Designing a minibinder against a DUF985 domain-containing protein

This site on a DUF985 domain-containing protein poses a problem of mixed chemistry. Flexible lysines and arginines lie among acidic groups, prolines, aromatic rings and exposed backbone, and a 78-residue helical binder has to accommodate them all on one face.

Target sequence: MKQTANAWINAFKMEKHPEGGYYKPVYKSGLDVRGRGGETRAAYTSIYFLLGRNDVSRFHKLTADEIWYYHAGAPLTVHMIDPKGRYETARLGLNLDQGEQPQLLVPAGIIFGATPDEGHPESDFALVSCMVAPGFEFSDFTLFDRKDLLAIYPQHEAIVRRLTRP

Starting binder: GKEKYFEELKKIDEAFKAAEKAGDMEEISKLDKELIKLNIKVPESPGLTDDDKHEFSLLFGKLDKQIDAALEEAEAAQ

Modelled complex:
Amino acid sequence: MKQTANAWINAFKMEKHPEGGYYKPVYKSGLDVRGRGGETRAAYTSIYFLLGRNDVSRFHKLTADEIWYYHAGAPLTVHMIDPKGRYETARLGLNLDQGEQPQLLVPAGIIFGATPDEGHPESDFALVSCMVAPGFEFSDFTLFDRKDLLAIYPQHEAIVRRLTRP
Amino acid sequence: GKEKYFEELKKIDEAFKAAEKAGDMEEISKLDKELIKLNIKVPESPGLTDDDKHEFSLLFGKLDKQIDAALEEAEAAQ
Repeated sequence: MKQTANAWINAFKMEKHPEGGYYKPVYKSGLDVRGRGGETRAAYTSIYFLLGRNDVSRFHKLTADEIWYYHAGAPLTVHMIDPKGRYETARLGLNLDQGEQPQLLVPAGIIFGATPDEGHPESDFALVSCMVAPGFEFSDFTLFDRKDLLAIYPQHEAIVRRLTRP
Repeated sequence: GKEKYFEELKKIDEAFKAAEKAGDMEEISKLDKELIKLNIKVPESPGLTDDDKHEFSLLFGKLDKQIDAALEEAEAAQ
């Protein structure tokens, strides 16, 4: 199989994610647990997630932990703003000498998104898995508007504009 | 069945094109939110196969990019 964004999207029958990029649900635990608000959730869910060269993952927040596991393609950058407003990044990939790491935990309550490696000479995508525990439901998912985040984090204007819609 | 989701997507597309022609940015912003709500419903729909969801996502993705471009162009012009 030729390793392009479209080849992966078509082979896995991926779906467009509301945050941006494409995803495919893979696993949902048959074990139920209680979430923070007392709701029933699967113990975990896991998806493939693909970010193409022209995609971003917009700033969003979950009420659960999410772990990203790198698989293939170009590296990608995860952007995080913690509850105190501190901005940090992590670069997902396999080139350890380049400061890339193969997996990353994004704790519950962190505002986060992702950018592709737009200049990568050989790959037009990054493919990862994302595991959420307790399992993901869209009721746990918050997507942010640009004006709301700029009002809270004007010090991070450039990345906020890049990872939000007006 | 599946026809209602594709028809709703088509209605949003038609409304977007009308709003874009009219320069109605408030309507475009509303349609963006409607599109997100529709995209959230599709994965949980019991009558849709993986092929249905994938086909929806390809059509959705095209419209989503057009709406994003329209909103960004409007902000840049301010």

Every structure and outcome here is computed, and none is measured at the bench. Each mutant is made from the best design so far, the parent, and compared with it.

Mutant 1. D68N and E72D alter the binder's third helix, where Asp68 forms a salt bridge with target Arg165, and Glu72 pairs with target Arg146 and rests against Pro166. Together they are predicted to impair binding severely. Both bridges vanish, leaving only glancing contacts. Neutralizing one acid and shortening the other probably weakens the match to this basic patch, though the blame cannot be divided.

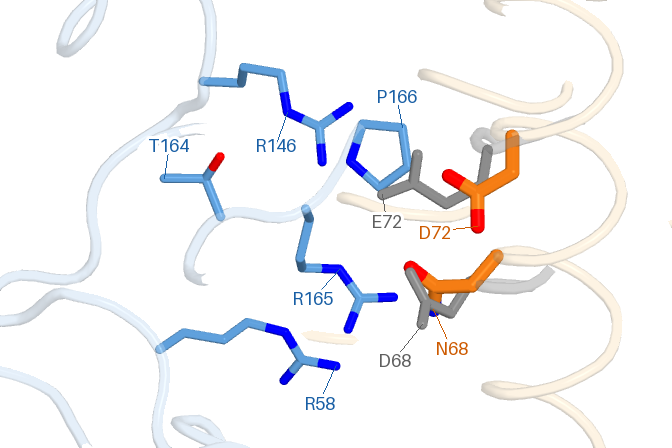
D68N and E72D near target Arg146, Arg165 and Pro166, with old side chains gray, new ones orange and target residues blue. In every panel, a dashed line is a polar contact in that particular model; some don't hold up in repeat predictions, and the text doesn't count them.

Mutant 2. D68K reverses the charge of the aspartate paired with target Arg165. It comes out far behind in the prediction. The lysine cannot be placed reliably, but repulsion from the target's arginines is a plausible cause.

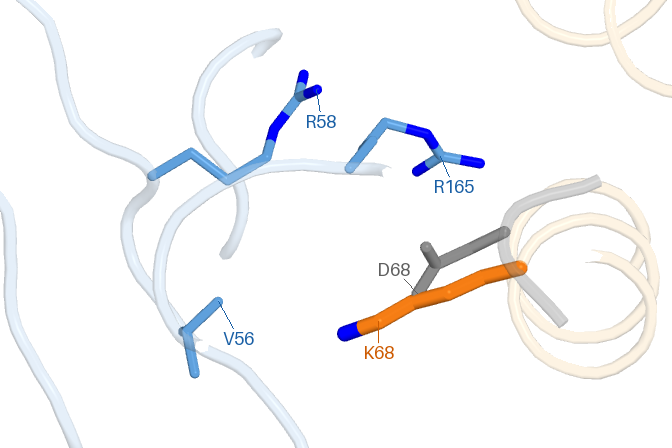
D68K with target Val56, Arg58 and Arg165.

Mutant 3. I28V and N39I lie in the second helix. Binder Ile28 has no lasting target contact, while Asn39 hydrogen-bonds to the backbone of target Lys16 and touches Pro18. The pair is predicted to improve binding and is carried forward. Val28 stays off the target, and Ile39 gives up the hydrogen bond but keeps Pro18. A nonpolar side chain may suit that ring better, although neither change is tested alone.

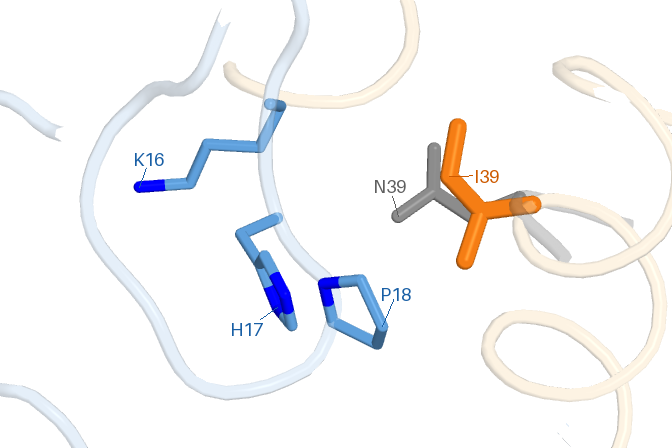
N39I beside target Lys16, His17 and Pro18.

Mutant 4. P43N replaces a second-helix proline that only grazes target Glu15, Tyr23 and Phe138. This mutant comes out ahead in the prediction and becomes the parent. Asn43 lies against target Tyr23 and hydrogen-bonds to it and to the Lys16 backbone. Binder Ile39, Ile40 and Glu44 also gain contact with target Lys16, Pro18 and Phe138, respectively. The new bonds may help, or removing proline may simply let the helix settle.

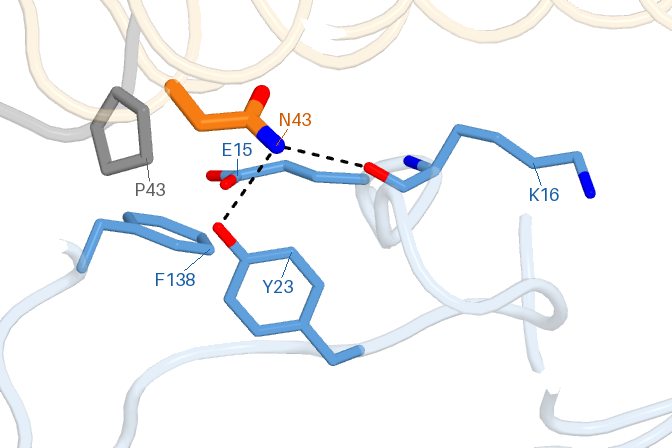
P43N among target Glu15, Lys16, Tyr23 and Phe138.

Mutant 5. I39N and N43P restore two starting residues, replacing the isoleucine against target Lys16 and Pro18 and the asparagine bonded to Lys16 and Tyr23. The reversal is predicted to impair binding. Asn39 recovers its backbone hydrogen bond, but Pro43 hardly reaches the target and binder Ile36 leaves Pro18. This supports the idea that the earlier gains arose at positions 39 and 43.

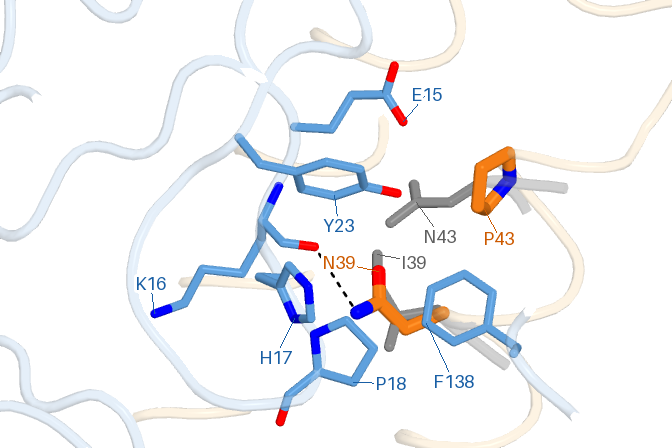
I39N and N43P with target Lys16, Pro18, Tyr23 and Phe138.

Mutant 6. S57Y and L71Q fall in the third helix. Ser57 nestles against target Glu15 and Lys16, hydrogen-bonding to the latter's backbone, and Leu71 meets target Pro166. The prediction puts this mutant far behind. Both new residues keep those neighbors, but the hydrogen bond goes, and binder Asp51 and His54 lose packing against target Lys13 and Ile9. Tyrosine may wedge the surfaces apart, though Gln71 could contribute.

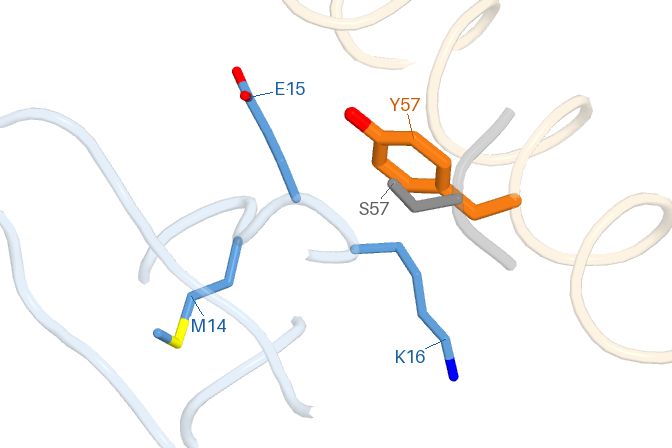
S57Y beside target Met14, Glu15 and Lys16.

Mutant 7. S57L changes only the serine bonded to the target's Lys16 backbone. It is predicted to impair binding greatly. No dependable placement emerges for the leucine, but taken with the tyrosine, it suggests there is little room here.

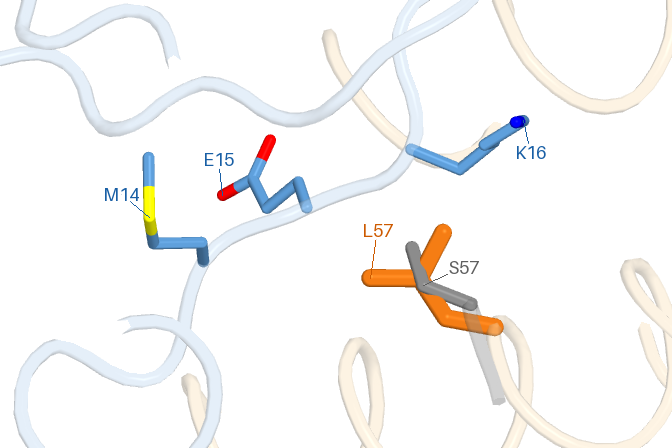
S57L beside target Met14, Glu15 and Lys16.

Mutant 8. I36T and D68G replace a second-helix isoleucine touching target Pro18 and the aspartate paired with target Arg165. Predicted binding is about the same, and the parent stays. Both new residues only brush the target, while binder Asp64 gains a backbone hydrogen bond to Arg165, perhaps in compensation. The Asp68 bridge seems dispensable in this parent, so its loss alone may not explain mutant 1.

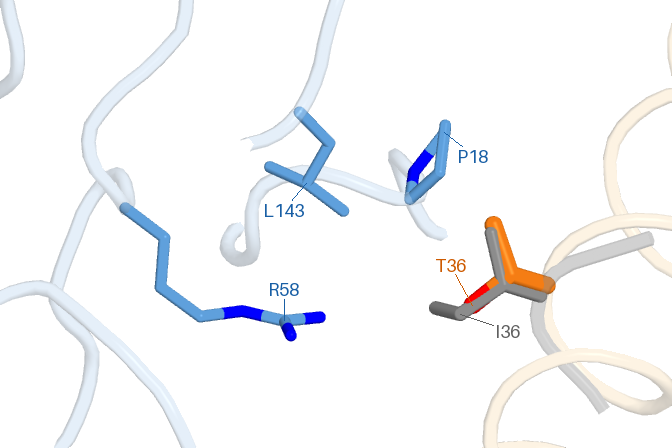
I36T with target Pro18, Arg58 and Leu143.

Mutant 9. D50E lengthens a third-helix acid that pairs with target Lys24 but sits near the like-charged Glu15. The mutant comes out level in the prediction and is not kept. Glu50 retains the bridge and avoids Glu15, a relief that apparently counts for little alone.

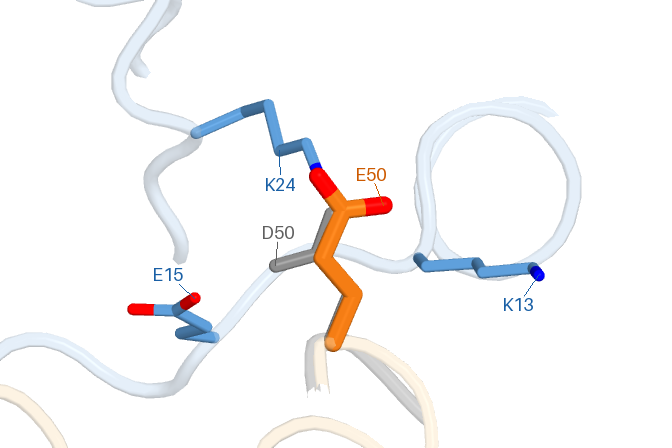
D50E with target Lys13, Glu15 and Lys24.

Mutant 10. D52E alters a third-helix residue with no persistent target contact. Predicted binding hardly moves, so the parent remains. Glu52 finds no partner either, which probably explains the indifference.

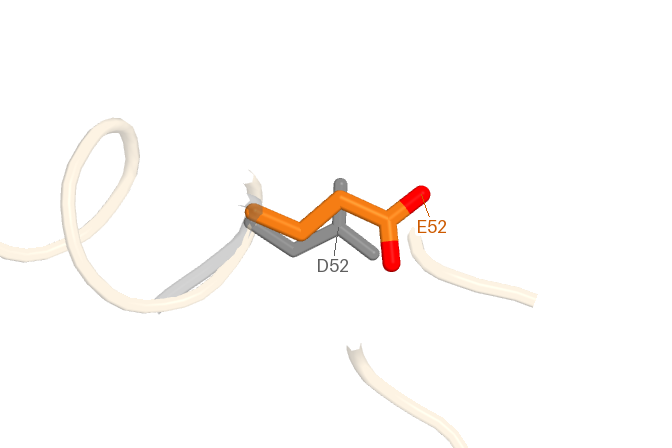
D52E, with no target residue near enough to draw.

Mutant 11. N43A and S57G remove two side chains that hydrogen-bond to the target's Lys16 backbone, the asparagine also engaging Tyr23. The prediction is essentially unchanged, and the pair is set aside. Ala43 now meets target Phe138, Gly57 only skims Lys16, and binder Ile39 loses its Lys16 contact. Either those bonds matter little, or a gain at one position hides a loss at the other.

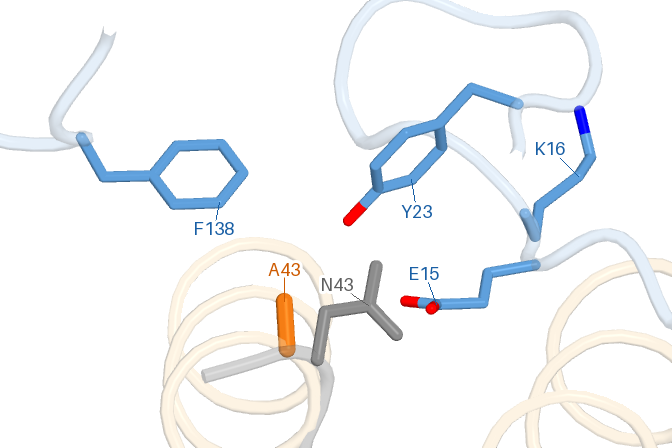
N43A among target Glu15, Lys16, Tyr23 and Phe138.

Mutant 12. K33R and D68E conserve charge at two salt bridges, from binder Lys33 to target Asp145 and from binder Asp68 to target Arg165. The mutant roughly ties in the prediction, leaving the parent in place. Both bridges are lost, although Glu68 still touches Arg165. A new hydrogen bond from binder Lys65 to the backbone of target Asn54 may offset the losses.

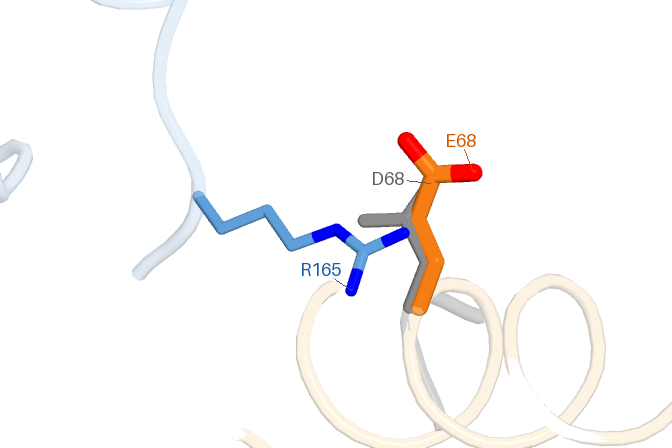
D68E beside target Arg165.

Mutant 13. E44Y replaces a second-helix glutamate against target Phe138. H54S replaces a third-helix histidine that rests on target Ile9 and Lys13 and hydrogen-bonds to Asn10 and the Met14 backbone. These changes are predicted to impair binding sharply. Tyr44 shifts to target Phe136, and Ser54 holds none of the histidine's contacts. Serine is probably too short to reach, though the tyrosine may share the blame.

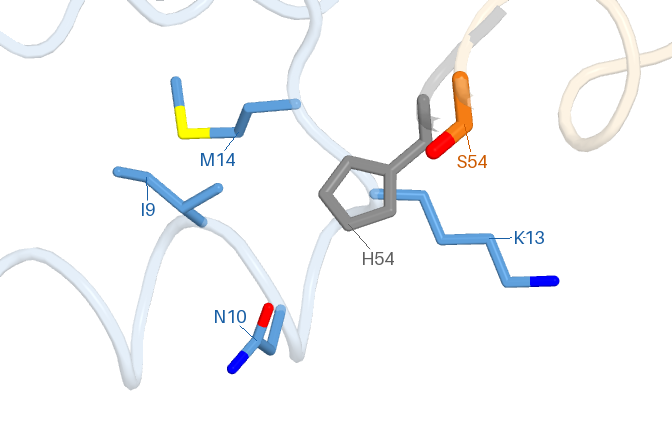
H54S with target Ile9, Asn10, Lys13 and Met14.

Mutant 14. N43A and D50E replace the asparagine bonded to target Lys16 and Tyr23 and the aspartate paired with target Lys24. The combination comes out ahead in the prediction and becomes the parent. Ala43 contacts target Phe138, and Glu50 keeps Lys24 while leaning on Lys13. Farther off, binder Ser29 bonds to the backbone of target Pro166 and binder Asp32 adds a bridge to Arg58, while binder Glu72 releases Arg146 and Pro166. Since D50E alone is neutral, alanine probably matters, perhaps by letting the binder reseat, though it may need Glu50 to do so.

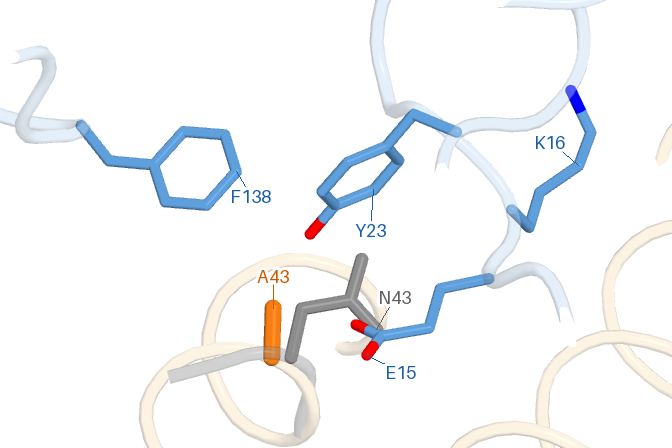
N43A with target Glu15, Lys16, Tyr23 and Phe138.

Mutant 15. E50M removes the charge from the residue touching target Lys13 and paired with Lys24. Predicted binding holds about steady, and Glu50 stays. Met50 keeps only the Lys13 contact, suggesting that the salt bridge is optional.

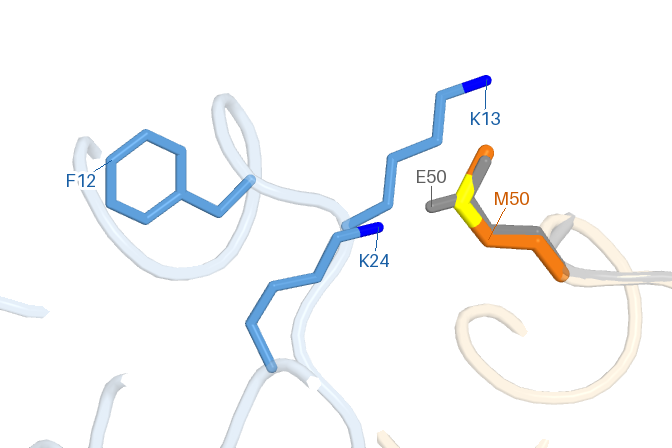
E50M with target Phe12, Lys13 and Lys24.

Mutant 16. A43M enlarges the alanine against target Phe138, and L58K replaces a third-helix leucine at the fringe of target Ile9 and Asn10. In the prediction, this mutant falls far behind. Met43 turns to target Glu15 and Tyr23, Lys58 has no stable partner, and the recent gains at binder Ser29 and Asp32 disappear. Methionine's bulk may undo the reseating, or lysine may disturb the binder's own packing.

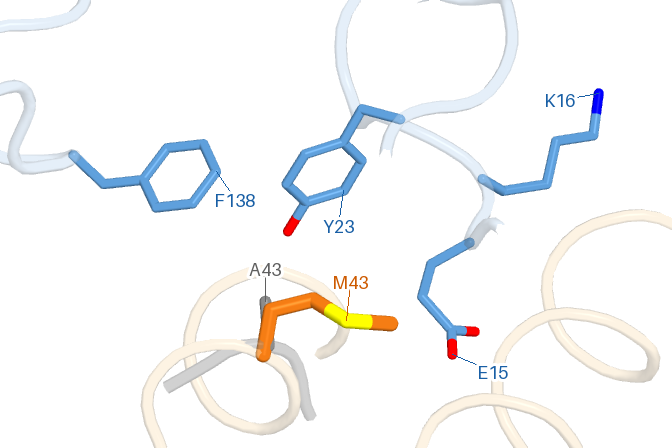
A43M among target Glu15, Lys16, Tyr23 and Phe138.

The best design is mutant 14, which carries I28V, N39I, P43A and D50E relative to the start. It comes out far ahead of the starting binder in the prediction, with a confidently modelled interface.

Final binder: GKEKYFEELKKIDEAFKAAEKAGDMEEVSKLDKELIKLIIKVAESPGLTEDDKHEFSLLFGKLDKQIDAALEEAEAAQ

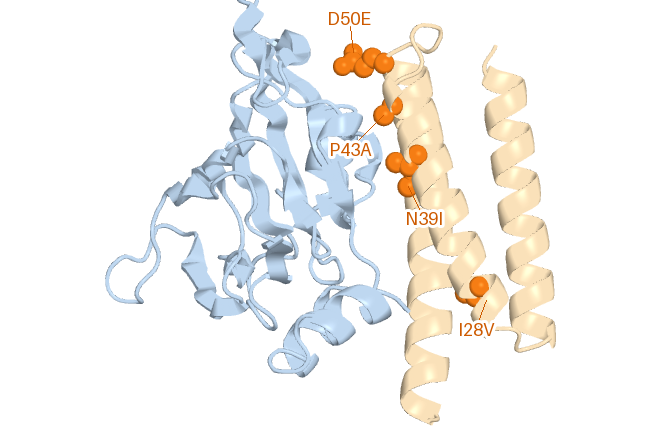
The final complex, with the target pale blue, the binder pale orange and side chains that differ from the start as orange spheres.

The predictions favor a binder whose second helix offers nonpolar side chains to target Pro18 and Phe138: isoleucines at 39 and 40 and a compact alanine at 43. On the third helix, they favor histidine at 54, which combines packing with hydrogen bonds, and a small residue such as serine at 57, against the target's Lys16 backbone. Acids at binder positions 32, 64, 68 and 75 complement the target's arginines, although the bridge from 68 can be spared in some settings and position 50 tolerates losing its charge. The clearest things to avoid are bulk at 57, positive charge at 68 and proline at 43. The pairs D68N with E72D, E44Y with H54S, and A43M with L58K are also strongly disfavored, though no change within them is tested alone.